Engineer: A methionine lies between an arginine and an isoleucine in a loop of our target, the FKBP-type PPIase domain of Synechococcus trigger factor. The binder is an antibody Fv.

Target: GDVAVVSFSGVFSDDKSAIEGGSANGLDVELEEGRMISGFVEGVVGMKPGDKKDVDCQFPDDYPEETCRGRKALFSISLDELKGRELP

Starting design: VH: QVQLQQSGPGLVKPSQTLSLTCGISGDSLTSSPSTANWLRQSPSRGLEWLGRTYPYSPGSNDYAVSMKSRITINPDTSRNQFSLQLNSVTPEDTAVYYCARMDILSKDEAPNSLHVWGRGTLVTVSS VL: QSVLTQPPSASGTPGQRVTISCSGSSSNIGRNTVNWYQQVPGKPPKLLIYYNNKRPSGVSDRFSGSKSGTSASLAISGLQSEDEADYYCEARDSSLKGYVFGGGTKLTVL

Folding the sequences together gives this model.
């Protein structure tokens, strides 16, 4: 599938604290369900390069890290580039 | 298949800096929210996690408390590599050193587990 | 000294079930999930169990994990000679903000 190059910063929705490892500059993300926590890939689909969007995300109730487990998150996402689509 | 290839000298003198490099093949260092980790294993100390870097998040590193004063882990995304530097080594730093990857922020991919390991590099600290 | 405590050895005969314990504290196993690794001599560790009880693709269903309170257990059913290896438990420790391992258990198949 397609790959998005994104930059983002994430906070927990309840207290706005920063998510450990939750910011990125130019990260390649496969646009496939399950590769990221719920909401992330869904929020990126339909964005165009240069777009910025706040995306609501959800950590699974059984997420391994206690500080994230079951919590809602807000990711500010910038789409830098789309890969995996060939130009004519 | 993602593979990690380690390189670096196997012999280091006391008080010098141990330097190792881990190259990634079959995937990019920044192709997922993955952390790049270093670990070591010795008969006396067993298996120890030394620290990690977040290649996709420059300046973000986590180091074991015991190692913080001596350790640096750096990504080199242009070379698809990451490095370990351990300063002021003593014979107690003799171990097999491993690089490894851990995915985070994932719904379905064994998050927070070390699912890919390098083959290991024996480093001996001796005069 | 390892932060997580495992018995140094375990043994069984082919076909038997063996369990390996892992004891931690409220800052690690009590709050965070447990991973298990298998290490065959001369090779790096290999992920065997993650998320307390889940198996990666390619790991036999003879391996199972569980967690209760501050302790975890790895069970191997239908023991085979190739199960002879070292086994390590691992968890994040929230106080240390890092990952801690057990001292390892050497499994011998008699």
């Amino acid at each position: 599938g397609d790959v998005a190059v994104v930059s983002f910063s994430g906070v927990f929705s309840d207290d706005k604290s920063a998510i450990e490892g939750g910011s990125a500059n130019g990260l390649d993300v496969e646009l496939e369900e399950g590769r990221m926590i719920s909401g992330f890939v869904e929020g990126v689909v339909g964005m165009k390069p240069g777009d910025k969007k706040d995306v609501d995300c959800q950590f699974p109730d059984d997420y391994p890290e206690e500080t994230c487990r079951g919590r809602k998150a807000l990711f500010s996402i910038s789409l830098d580039e789309l890969k995996g689509r060939e130009l004519p | 298949q993602v593979q990690l290839q380690q390189s670096g000298p196997g012999l280091v003198k006391p008080s010098q800096t141990l330097s190792l490099t881990c190259g990634i093949s079959g995937d990019s260092l920044t192709s997922s929210p993955s952390t790049a980790n270093w670990l070591r294993q010795s008969p006396s100390r067993g298996l120890e996690w030394l620290g990690r870097t977040y290649p996709y998040s420059p300046g973000s590193n986590d180091y074991a408390v015991s190692m913080k004063s001596r350790i640096t882990i750096n990504p080199d995304t242009s070379r698809n590599q990451f490095s370990l530097q351990l300063n002021s080594v003593t014979p107690e730093d003799t171990a097999v050193y491993y690089c490894a990857r851990m995915d985070i922020l994932s719904k379905d991919e064994a998050p927070n587990s070390l699912h890919v390991w390098g083959r290991g590099t024996l480093v001996t600290v001796s005069s | 000294q390892s932060v997580l405590t495992q018995p140094p050895s375990a043994s069984g005969t082919p076909g038997q079930r063996v369990t390996i314990s892992c004891s931690g504290s409220s800052s690690n196993i009590g709050r965070n999930t447990v991973n298990w690794y298998q290490q065959v001599p001369g090779k790096p560790p290999k992920l065997l169990i993650y998320y307390n009880n889940k198996r990666p693709s390619g790991v036999s269903d003879r391996f199972s994990g569980s967690k209760s309170g501050t302790s975890a257990s790895l069970a191997i059913s239908g023991l085979q000679s190739e199960d002879e290896a070292d086994y390590y438990c691992e968890a994040r420790d929230s106080s240390l903000k890092g990952y801690v391992f057990g001292g390892g258990t050497k499994l011998t198949v008699l």

Analyst: All structures and binding effects here are computational predictions rather than laboratory measurements. H: and L: mark the binder's heavy and light chains, target residues have no prefix, and each chain is numbered sequentially.

Engineer: Take H:R52I, H:S57N and L:R31S. H:R52 forms a salt bridge with E20, H:S57 hydrogen-bonds to S23, and L:R31 contacts E66 and R69. How is the bound state affected?

Analyst: It is predicted to be greatly destabilised, with no reliable pose. Removing arginines near glutamates may contribute.

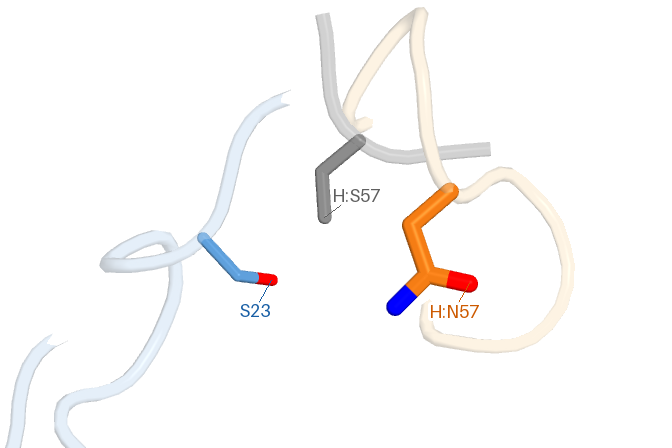
H:S57N beside S23, overlaid on the earlier pose, with the old side chain gray, the new orange and the target blue. In every panel, a dashed line is a polar contact in that particular model; some don't hold up in repeat predictions, and the text doesn't count them.

Engineer: Next come H:S57A, H:P111L and H:L114F. The serine bonds to S23, the proline rests on Y63 and P64, and the leucine has no lasting contact. True or false: binding weakens.

Analyst: True, as predicted. The pose is uncertain, so the cause is unclear.

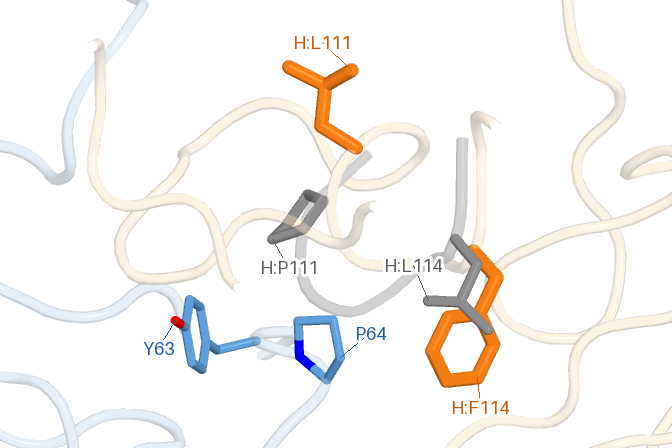
H:P111L and H:L114F with Y63 and P64.

Engineer: Consider H:S32F, H:K107P and H:P111L. H:S32 grazes L27 and D28, H:K107 bonds backbone to backbone with G34, and H:P111 meets Y63 and P64. Where does this mutant stand?

Analyst: Ahead in predicted binding, so it becomes the baseline. H:F32 lies against R35 and M36, and H:P107 against G34 and M36. H:L111 and H:D108 lose contact, while H:E109 sits by P64 and D62. Covering the greasy methionine plausibly helps, though no change is isolated.

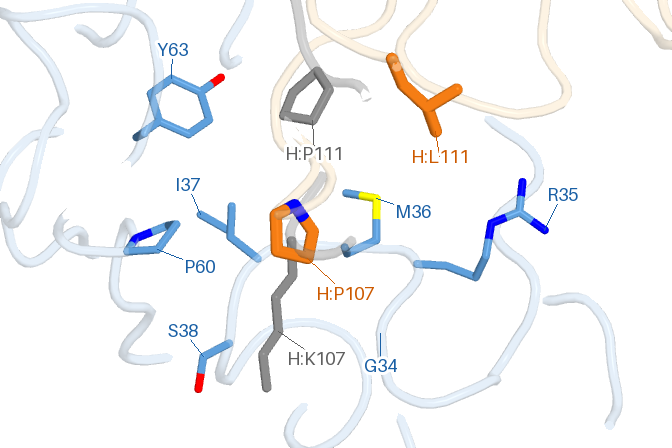
H:K107P and H:P111L with G34, R35, M36 and Y63.

Engineer: In CDR-H3, H:L105 nestles against F8, F59 and F75, its backbone bonding to I37 and Y63. Your call on H:L105Y: keep, cut or indifferent?

Analyst: Cut; predicted binding worsens sharply, without a dependable pose. This aromatic pocket probably fits leucine's shape and oiliness better than a large ring bearing a hydroxyl.

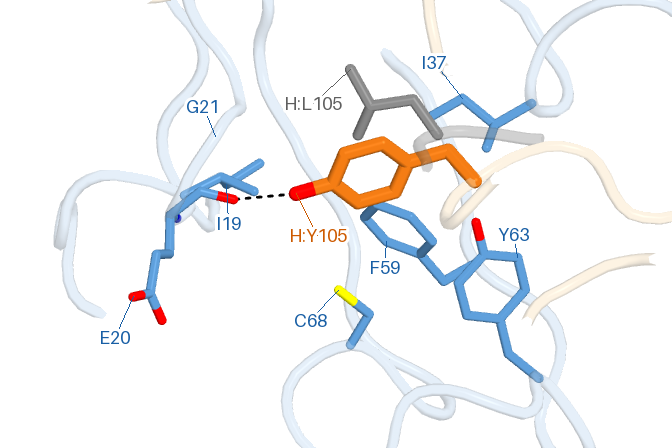
H:L105Y with I37, F59 and Y63.

Engineer: H:P107 touches G34 and M36, L:N32 brushes P64 through E66, and L:R92 pairs with E20 and E65. Do H:P107L, L:N32R and L:R92H strengthen binding?

Analyst: No, predicted binding weakens greatly. No trustworthy pose shows which change matters.

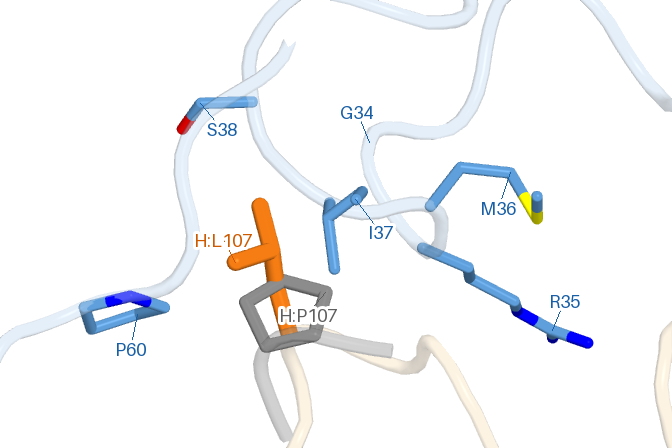
H:P107L with G34, R35 and M36.

Engineer: H:Y54 bonds to E20 and covers G21, H:N112 bonds to Y63 beside P64, and L:R31 pairs with E66. With H:Y54F, H:N112G and L:R31L, stronger or weaker?

Analyst: Much weaker in the prediction, and the pose is unresolved. Each change removes a polar group that had a partner, so the losses may add up.

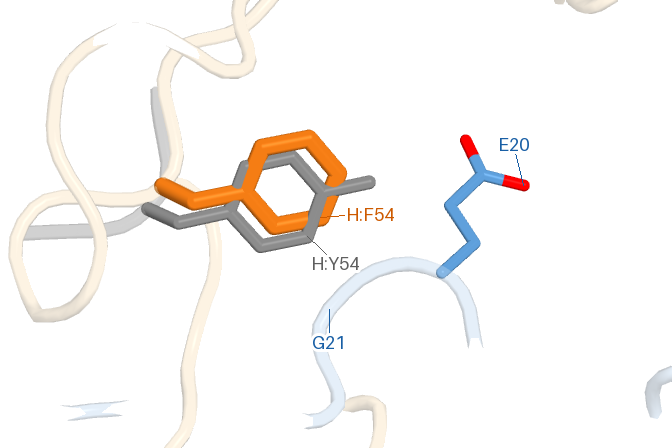
H:Y54F with E20 and G21.

Engineer: H:S57 in CDR-H2 hydrogen-bonds to the side chain and backbone of S23. What does H:S57N alone do to the bound state?

Analyst: Its predicted stability is essentially unaltered, and the baseline stays. Asparagine simply leans on S23, and the L:R31 salt bridge disappears. The serine's bonds seem dispensable, which casts suspicion on the arginine changes in the first mutant.

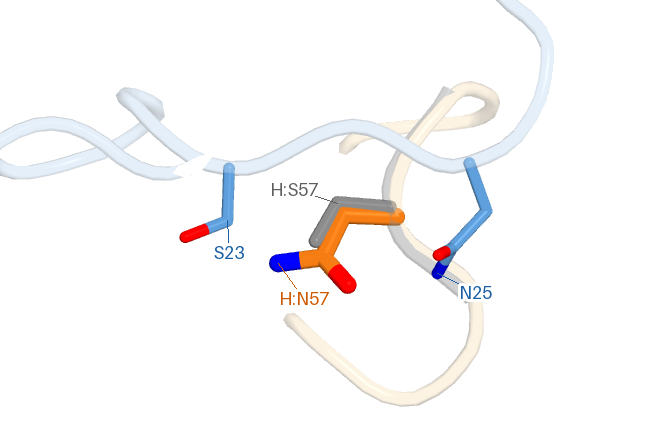
H:S57N with S23 and N25.

Engineer: H:P33 sits on L27 and M36, H:I104 on G21, and H:S106 skims R35, I37 and Y63. True or false: H:P33L, H:I104T and H:S106Y make a weaker binder.

Analyst: True, far weaker by prediction, with no settled pose. The larger side chains may crowd the region around M36.

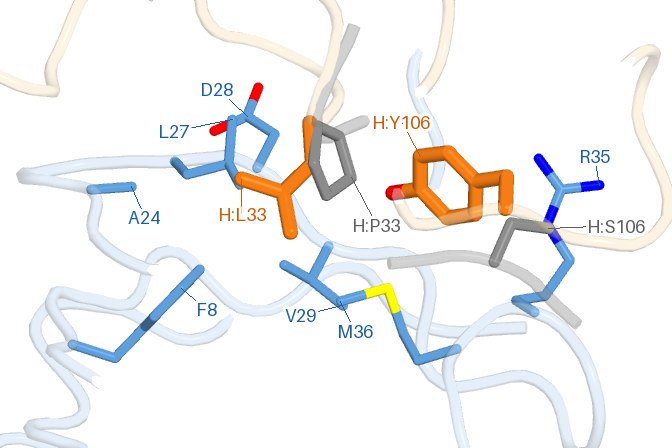
H:P33L and H:S106Y with L27, R35 and M36.

Engineer: Now H:Y54E, H:Y56R and L:R92F. H:Y54 contacts E20 and G21, H:Y56 spans G21, S23, A24, N25 and L27, and L:R92 pairs with E20 and E65. Where does that rank?

Analyst: Far behind in predicted binding, lacking a credible pose. Glutamate could repel E20, and arginine may replace a flat ring poorly on this uncharged patch.

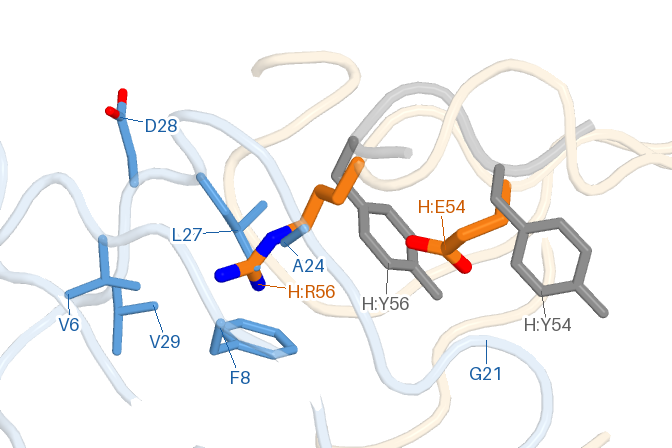
H:Y56R and H:Y54E overlaid on the earlier pose, with G21, A24 and L27.

Engineer: H:T30 bonds to D28 through the backbone, H:L105 occupies the pocket, and L:Y51 contacts D62 and P64. Keep or cut H:T30D, H:L105Q and L:Y51R?

Analyst: Cut; computed binding falls steeply and the pose is doubtful. Burying polar glutamine among phenylalanines is one likely cost, and aspartate near D28 another.

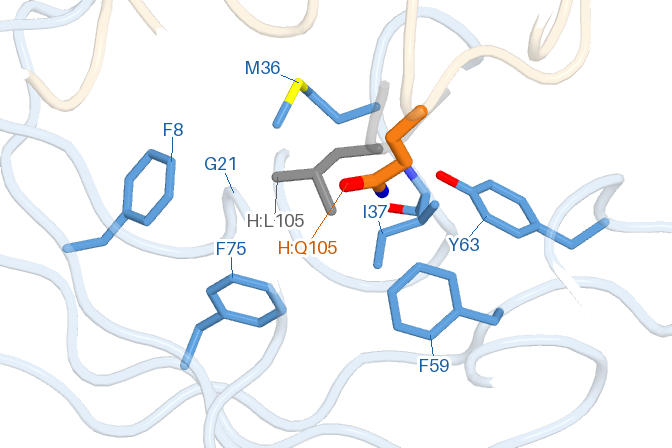
H:L105Q overlaid on the earlier pose, with F8, F59 and F75.

Engineer: H:F32 covers R35 and M36, H:S57 bonds to S23, and H:E109 touches P64 near the like-charged D62. Do H:F32I, H:S57D and H:E109D improve binding?

Analyst: No, it is predicted to weaken considerably, with no firm pose. Losing the ring over M36 may contribute.

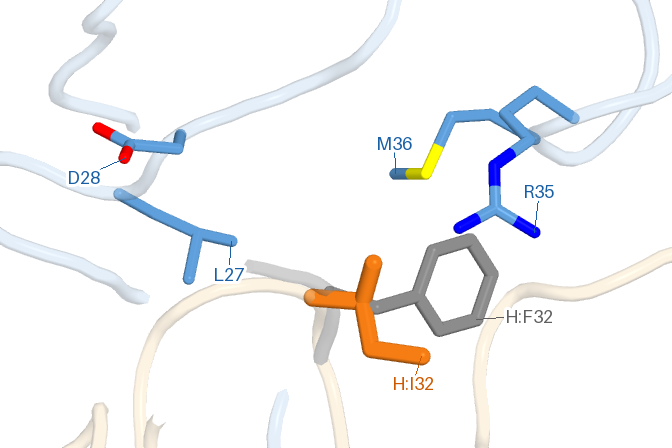
H:F32I with L27, R35 and M36.

Engineer: H:T30 holds the D28 backbone, H:L105 sits in the pocket, and L:K54 pairs with D62. Is the H:T30F, H:L105F, L:K54N mutant stronger or weaker?

Analyst: Much weaker as modelled, with no convincing pose. Phenylalanine is oily but perhaps too bulky for the pocket, though the companion changes cloud that inference.

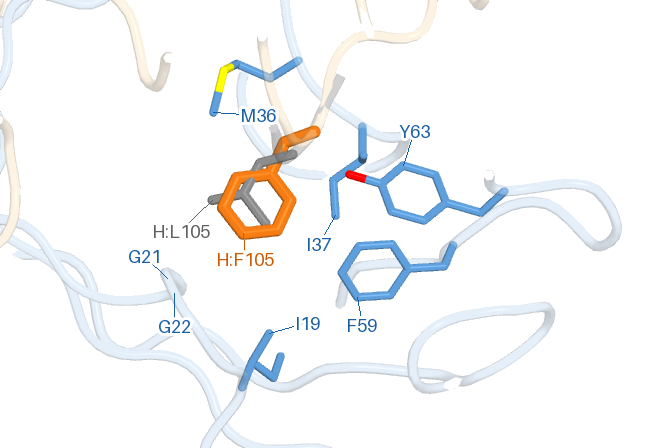
H:L105F with M36, I37, F59 and Y63.

Engineer: H:I104 rests on G21, L:R31 pairs with E66, and L:Y51 bonds to the D62 backbone. How do H:I104L, L:R31K and L:Y51F affect the bound state?

Analyst: It is predicted to be destabilised. Leucine and lysine only graze the target. Phenylalanine lies along D62, Y63 and P64 but cannot make the hydroxyl's bond. Extra packing by H:E109 and H:N112 apparently fails to offset these losses.

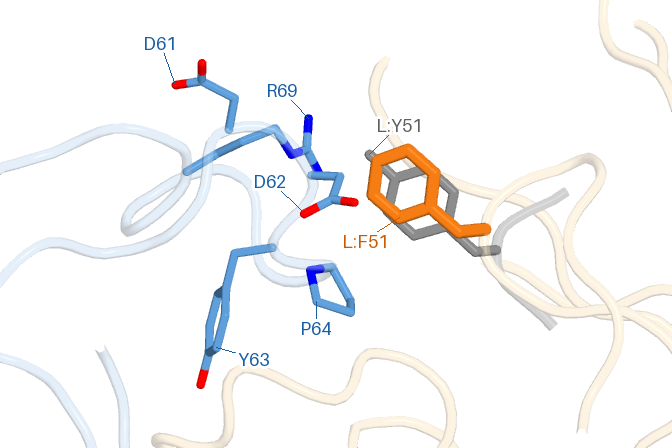
L:Y51F with D62, Y63 and P64.

Engineer: H:P107 lies against G34 and M36. True or false: H:P107I weakens binding.

Analyst: False; predicted binding barely shifts, so proline stays. Isoleucine contacts R35 and I37 and makes a backbone bond to R35, while H:E109 leaves P64. It looks like an even trade.

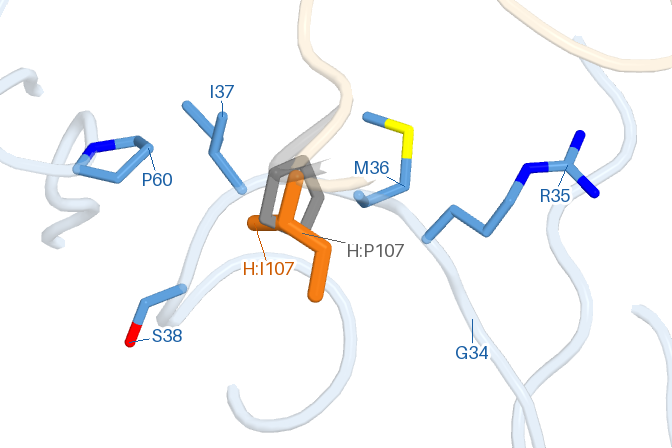
H:P107I with G34, R35, M36 and I37.

Engineer: Besides H:P107 on G34 and M36, H:N112 bonds to Y63 and L:T33 touches P64. Where do H:P107Y, H:N112M and L:T33Y leave us?

Analyst: Level in predicted binding, so the baseline holds. H:Y107 bonds to the G34 and R35 backbones, and H:M112 rests on Y63 and P64. L:Y33 gains a bond to the D62 backbone as L:Y51 loses one. Gains and losses seem to cancel.

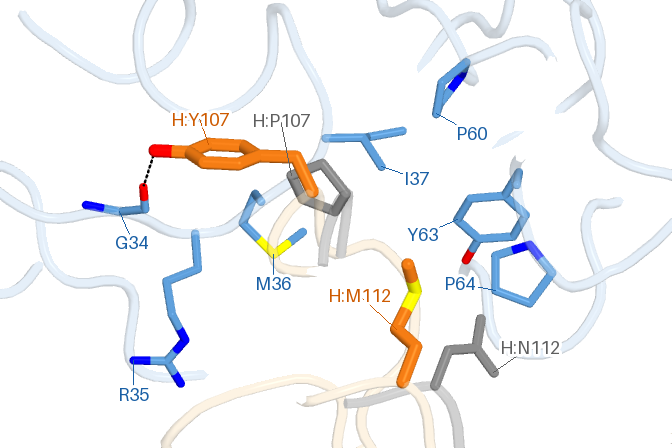
H:P107Y and H:N112M with G34, R35, Y63 and P64.

Engineer: H:S106 makes only glancing contact with R35, I37 and Y63. Your call on H:S106T?

Analyst: Keep; predicted binding improves, making this the baseline. Threonine hydrogen-bonds to the R35 backbone, although the L:R31 salt bridge goes. Its methyl branch may steady a small polar residue in bonding position.

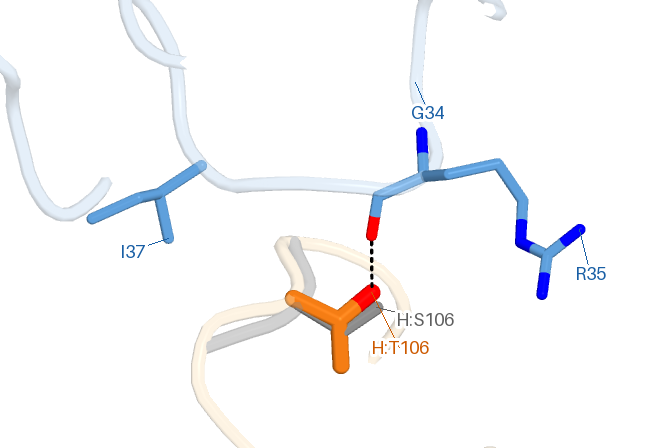
H:S106T with G34, R35 and I37.

Engineer: H:E109 touches P64 near D62, L:P56 has no regular contact, and L:R92 pairs with E20 and E65. Do H:E109P, L:P56L and L:R92H bring stronger binding?

Analyst: Yes, predicted binding strengthens, and all three carry forward. H:P109 still rests on P64, while L:L56 and L:H92 make no lasting contact. H:L105 adds M36, though H:Y56 and L:Y51 lose bonds to N25 and D62. Relieving repulsion from D62 may outweigh the losses, but the credit cannot be divided.

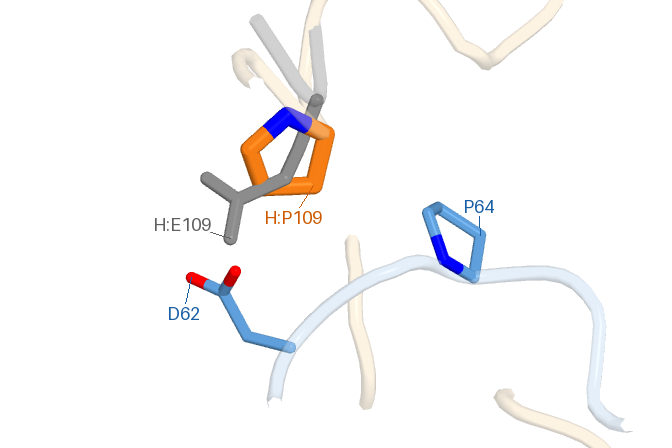
H:E109P with D62 and P64.

Engineer: L:T33 in CDR-L1 now just brushes P64 and R69. Is L:T33I stronger or weaker?

Analyst: Neither; predicted binding is about on par, so threonine stays. Isoleucine settles against P64, but this peripheral contact seems to add little.

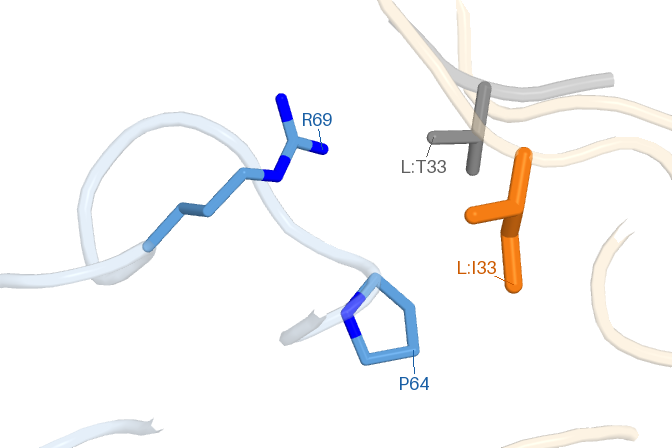
L:T33I with P64 and R69.

Engineer: Which design is best overall?

Analyst: The one carrying H:S32F, H:S106T, H:K107P, H:E109P, H:P111L, L:P56L and L:R92H. It has a confidently modelled interface and far better predicted binding than the start.

Final design: VH: QVQLQQSGPGLVKPSQTLSLTCGISGDSLTSFPSTANWLRQSPSRGLEWLGRTYPYSPGSNDYAVSMKSRITINPDTSRNQFSLQLNSVTPEDTAVYYCARMDILTPDPALNSLHVWGRGTLVTVSS VL: QSVLTQPPSASGTPGQRVTISCSGSSSNIGRNTVNWYQQVPGKPPKLLIYYNNKRLSGVSDRFSGSKSGTSASLAISGLQSEDEADYYCEAHDSSLKGYVFGGGTKLTVL

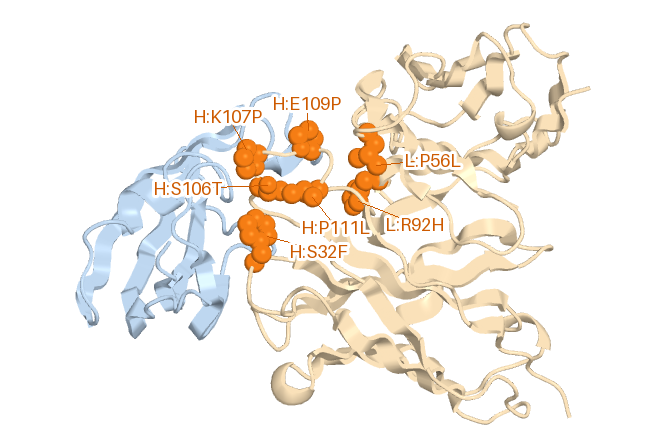
The final complex, with the target pale blue, the binder pale orange and changed side chains as orange spheres.

Engineer: What does this target want from a binder?

Analyst: The predictions favor leucine at H:105, set among F8, M36, F59 and F75, with threonine at H:106 bonding to the R35 backbone. Around M36, the best design places phenylalanine at H:32 and prolines at H:33 and H:107, the last also tolerating isoleucine or tyrosine. H:Y54, H:Y56 and H:I104 cover G21, uncharged H:P109 and H:N112 meet P64, and L:K54 pairs with D62, though none of these is tested alone.

The predictions argue against aromatic or polar replacements at H:105, and more tentatively against an acid beside D62 or stripping several polar contacts at once. They favor fit around the pocket and methionine loop over additional contacts at the edge.